Substitutions in a nanobody directed at an archaeal acylphosphatase

The target was the acylphosphatase of a Candidatus Woesearchaeota archaeon. Its site consisted mostly of loops presenting an arginine, exposed hydrophobic side chains and several small polar residues.

Target sequence: MKCTHLIVSGRVQGVFFRANVRDKALQLRLKGYAKNLESGDVEVVAEGDEKKINELVDFIKKGPGIASVTGVQVKHKEPESFKNFEVRR

Starting nanobody: QVQLVESGGGLVQPGGRLRLSCAASGFTFSLYTLQWYRQSPGTERELVAAISDKGDETDYGDSVKGRFTISRDNAKTTVYLEMNSLKPEDTATYYCSAQKGIKRYWGRGTQVTVSS

Numbering was sequential along each chain, without an antibody scheme. All structures and outcomes were computed, not measured.

In the starting model, nanobody Q35 hydrogen-bonded to the backbone of target G14, while nanobody L47, A50 and D59 gathered around target F16. Each design was built on, and compared with, the incumbent, meaning the best sequence up to that point.

The first design combined S52W, T58M and D59L in CDR2 with I102E in CDR3. S52 had grazed target R11 and I66, T58 had grazed target I66, and D59 and I102 had rested against target F16 and S39, respectively. The variant was predicted to associate less readily than the start. No reliable pose emerged, leaving the cause unknown.

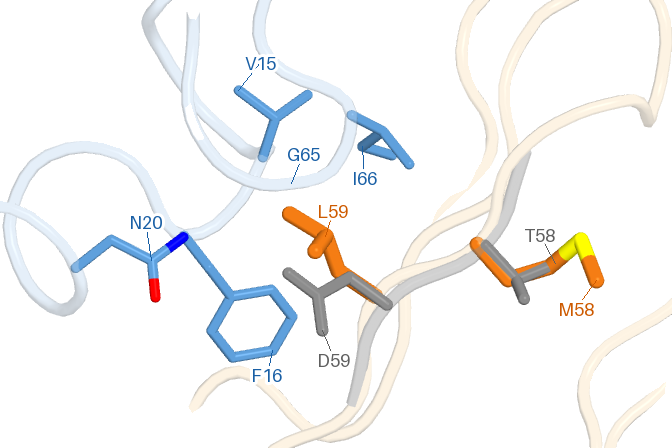
D59L and T58M overlaid on the earlier pose near target F16 and I66, with old side chains gray, new ones orange and target residues blue. Each close-up shows one of several predicted models, with close polar atoms joined by dashes; the text goes by what most predictions agree on, which may be fewer bonds.

A50Y, I51S, D59L and Q99L were tested together. A50 and D59 had contacted target F16, I51 had brushed target I66, and Q99 in CDR3 had met target Q13. This sequence was predicted to bind more loosely and could not be placed with confidence. Tyrosine may have been too large for the space alanine occupied.

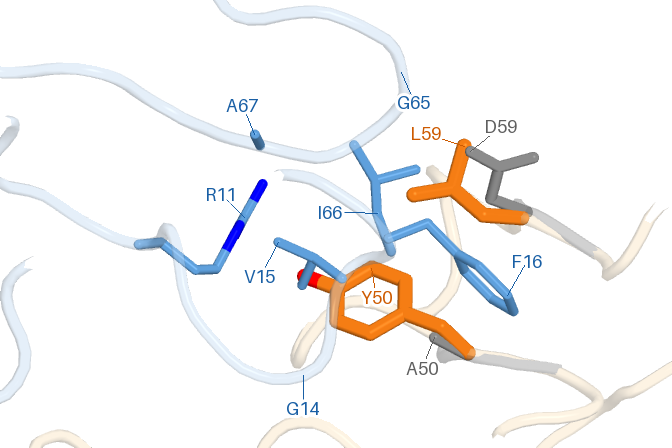
D59L and A50Y overlaid on the earlier pose near target V15, F16 and I66.

A50H and S52T altered the alanine against target F16 and the serine bordering target R11 and I66. The pair was a predicted setback, with no dependable pose. Crowding at position 50 was again plausible, although neither substitution was isolated.

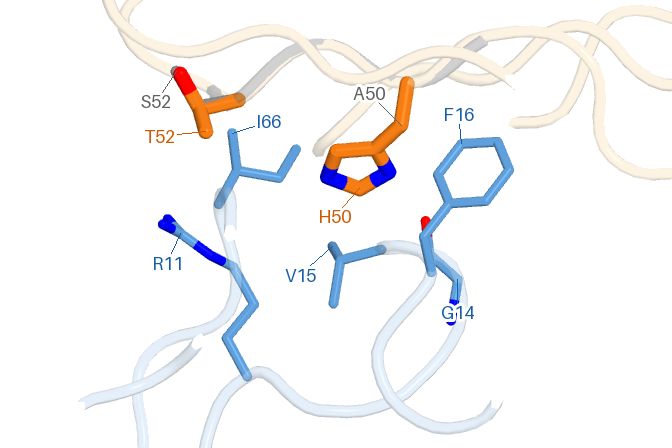
A50H and S52T overlaid on the earlier pose near target R11, F16 and I66.

Q99N and I102L changed the CDR3 residues touching target Q13 and S39. A loss of affinity was predicted, and the binding geometry was uncertain. Both substitutions were conservative, so reach or shape may have mattered here.

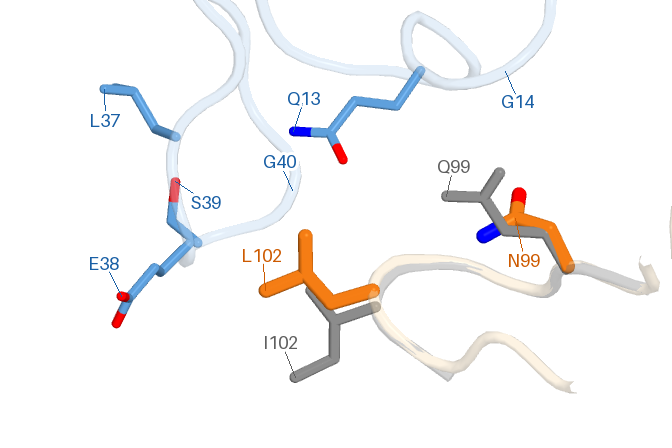
I102L and Q99N overlaid on the earlier pose near target Q13 and S39.

Another design carried T33A, I51V, D59N and I102L. T33 in CDR1 had lightly touched target R11, G14 and V15, while the other three had met target I66, F16 and S39, respectively. It was expected to associate less readily than the incumbent. Without a trustworthy pose, no single substitution could be blamed.

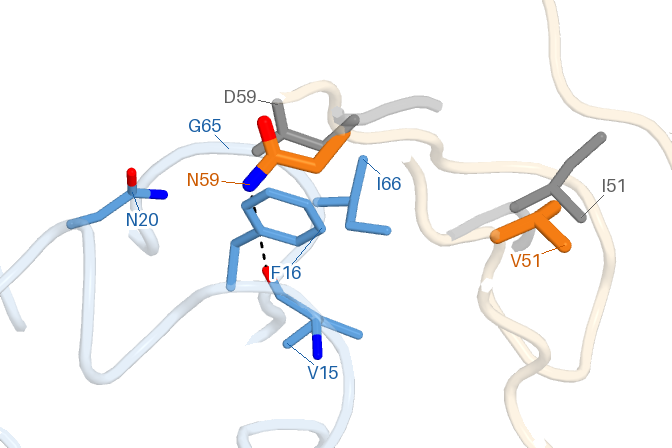
D59N and I51V near target F16 and I66.

E57I replaced a CDR2 glutamate that formed a salt bridge with target R11 and lay against target I66. The sequence was predicted to bind more tightly and became the incumbent. I57 gave up the salt bridge but kept the I66 contact, suggesting that a nonpolar neighbor for I66 was worth more than an ion pair from this position.

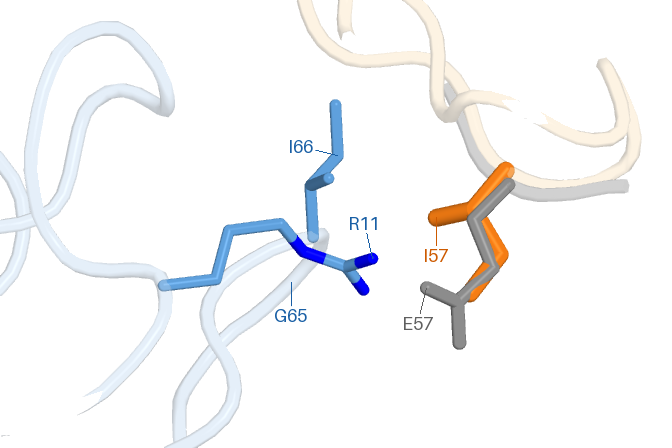
E57I beside target R11, G65 and I66.

D53N and I102K were then added. D53 in CDR2 had skimmed target R11, and I102 now only skimmed target S39 and G40. The result was a predicted setback with no credible pose. Both substitutions made the nanobody more positive, which may have been unfavorable near the target's arginine.

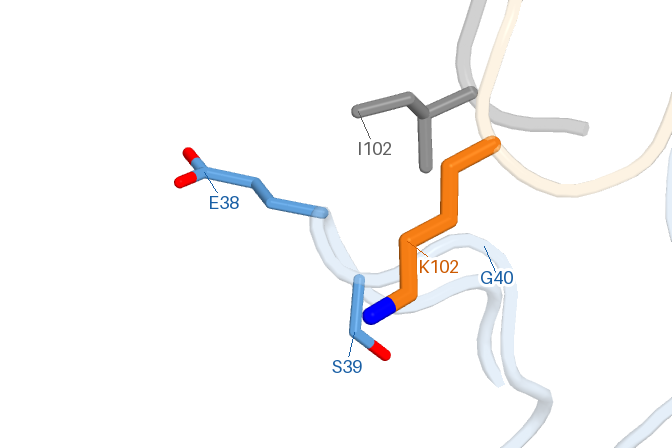
I102K beside target E38, S39 and G40.

I102K was also tested alone, replacing the same marginal contacts. Predicted affinity was about level, and the incumbent was retained. K102 settled against target S39 without a salt bridge to neighboring E38. The comparison implicated D53N, alone or together with the lysine, in the preceding loss.

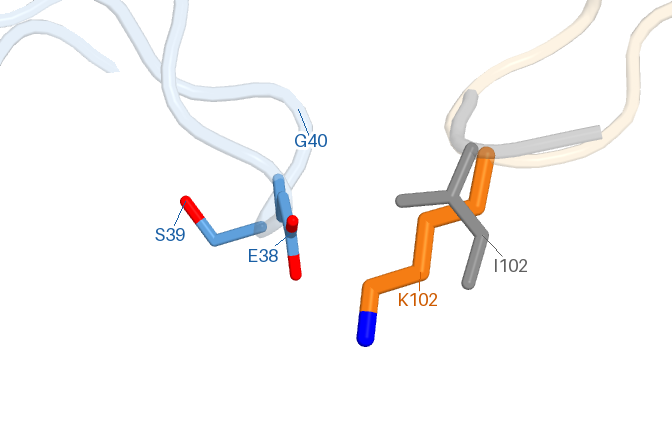
I102K as a single substitution beside target E38, S39 and G40.

T33V and I57T altered residues that had brushed target R11 and V15 and rested on target I66, respectively. The variant was predicted to associate more readily, and both substitutions were carried forward. V33 made fuller contact with R11, T57 stayed against I66, and nanobody D53 now formed a salt bridge with R11. Valine may have suited the arginine's aliphatic stem, though its contribution was not isolated.

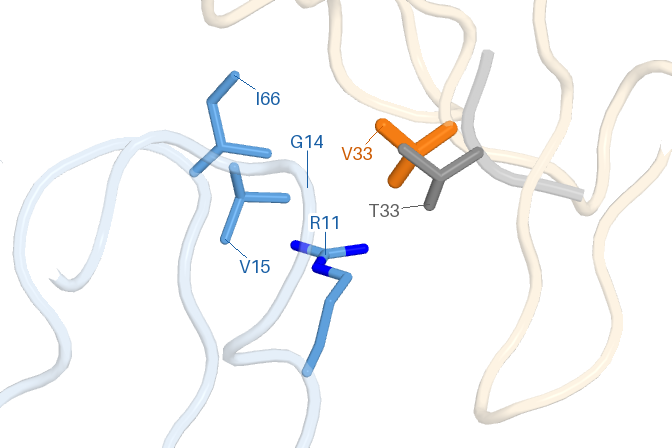
T33V near target R11, G14 and V15.

L31S, S52E, D53P and T57R followed as one design. L31 in CDR1 had no steady target contact, S52 had grazed target I66, D53 had paired with target R11, and T57 had lain against I66. The sequence was predicted to bind more tightly and became the incumbent. E52 took over the salt bridge, P53 only brushed R11, R57 kept the I66 contact, and S31 made no steady contact. The longer acid may have reached R11 better, but the gain belonged to the set.

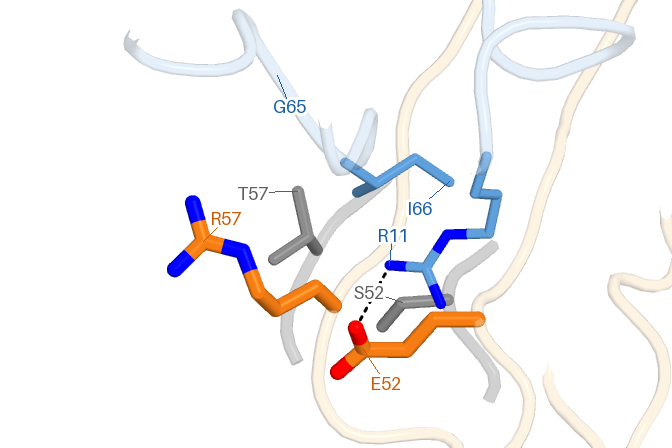
T57R and S52E beside target R11, G65 and I66.

I102K was tried in this background, where I102 lightly touched target E38, S39 and G40. It was a predicted setback. K102 again lay against S39, and the contacts did not explain why a previously neutral substitution now carried a cost.

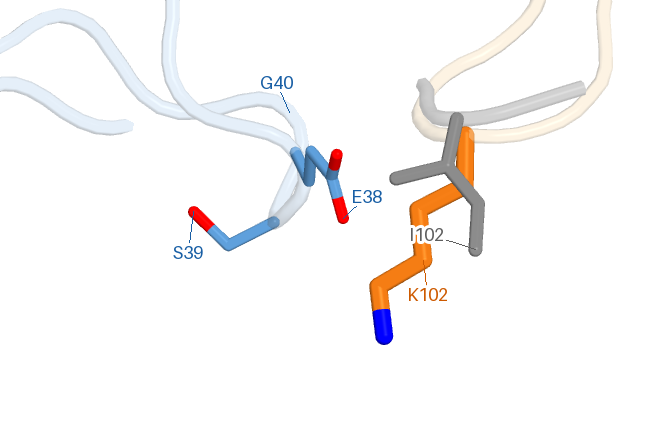
I102K near target E38, S39 and G40.

V33I, P53D, R57Y and Q99L were combined. V33 had contacted target R11 and V15, P53 had grazed R11, and R57 and Q99 had met target I66 and Q13. A large loss of affinity was predicted, with no reliable pose. Added bulk at 33 or 57, or loss of the amide at 99, could have contributed.

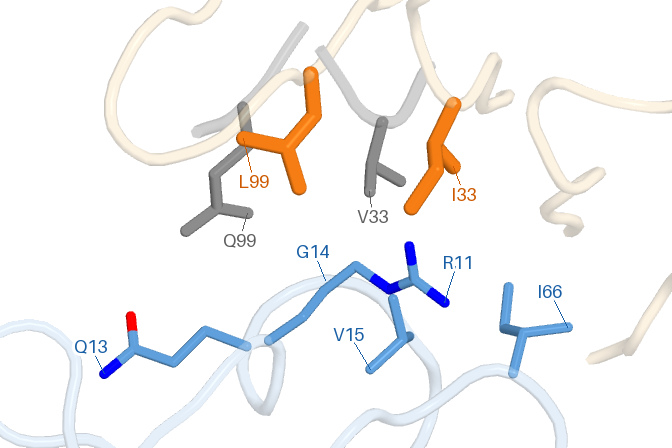
V33I and Q99L near target R11, Q13 and V15.

R57I exchanged the arginine lying against target I66 for isoleucine. The variant was predicted to associate less readily than the incumbent. I57 kept that contact, but nanobody E52 lost its salt bridge to target R11 and lay against I66 instead. Although isoleucine had earlier outperformed glutamate here, arginine may have helped orient the newly introduced E52.

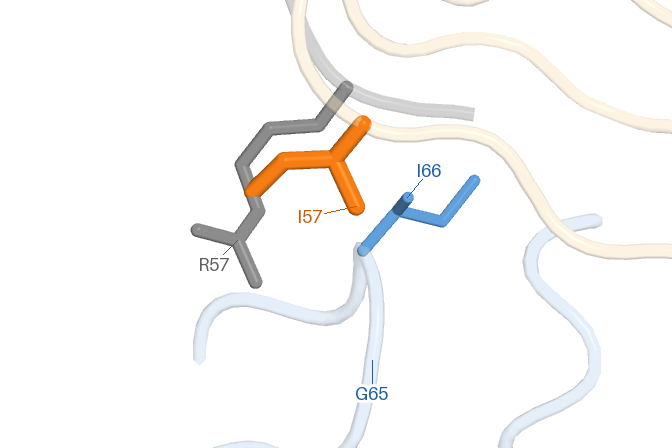
R57I beside target G65 and I66.

R57I was also paired with I102K, changing the contact with target I66 and the light contacts with target E38, S39 and G40. This sequence was predicted to bind more loosely. I57 met I66 and K102 met S39, while nanobody E52 again traded R11 for I66, supporting a link between positions 52 and 57.

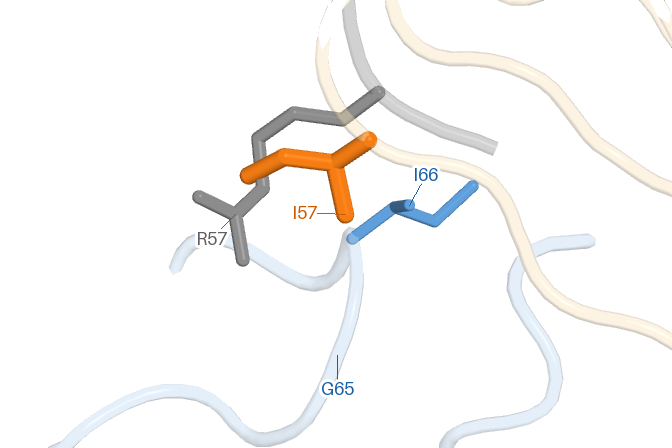
R57I from the paired design, beside target G65 and I66.

I51V, E52Q, D59Y and I102K were introduced together. I51 had brushed target I66, E52 had paired with target R11, D59 had rested on target F16, and I102 had skimmed target E38, S39 and G40. The design was a large predicted setback and lacked a dependable pose. Glutamine could not form the salt bridge, and tyrosine may have crowded F16, but these effects were not separated.

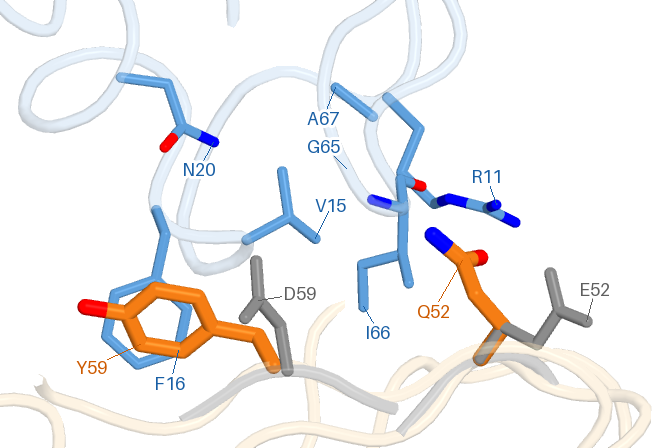
D59Y and E52Q overlaid on the earlier pose near target R11, F16 and I66.

D56N neutralized a CDR2 residue with no steady target contact. Predicted affinity was essentially unchanged, and the incumbent was kept. N56 likewise made no lasting contact, which probably explained the indifference.

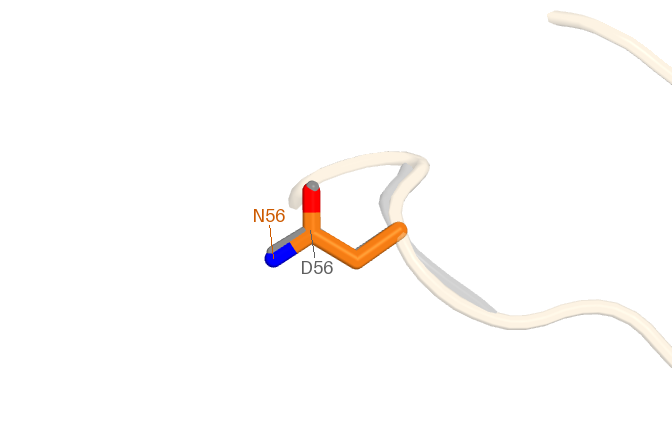
D56N, with no target residue close enough to be drawn.

The best design overall carried L31S, T33V, S52E, D53P and E57R. It was predicted to bind far better than the start, with moderate confidence in the modelled interface.

Final nanobody: QVQLVESGGGLVQPGGRLRLSCAASGFTFSSYVLQWYRQSPGTERELVAAIEPKGDRTDYGDSVKGRFTISRDNAKTTVYLEMNSLKPEDTATYYCSAQKGIKRYWGRGTQVTVSS

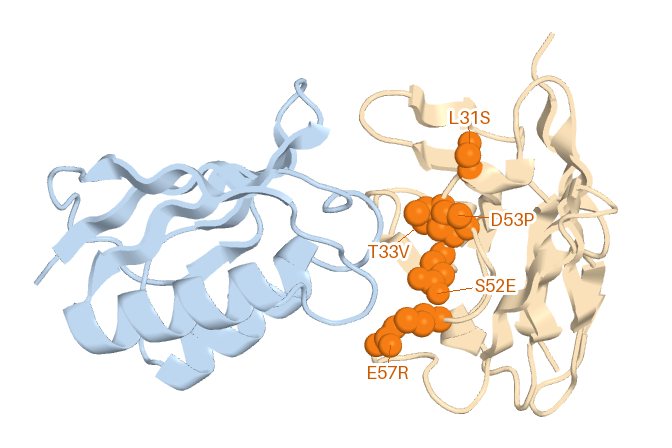
The final complex, with the target pale blue, the nanobody pale orange and side chains differing from the start as orange spheres.

For this target, the predictions favored an acid at nanobody position 52 paired with target R11, a compact nonpolar V33 against target R11 and V15, and, alongside E52, arginine at 57 against target I66. The rest of the interface rested on nanobody Q35 at the target G14 backbone, L47, a small A50 and D59 around target F16, and Q99 against target Q13. Q35 and L47 were never varied, nor was D62, which remained near the like charge of target D23.

The predictions disfavored isoleucine at 57 once E52 was present, and lysine at 102 offered no benefit. Designs that enlarged A50, replaced D59 or Q99, or neutralized the acid nearest target R11 with an amide all fared worse, although each also carried other substitutions.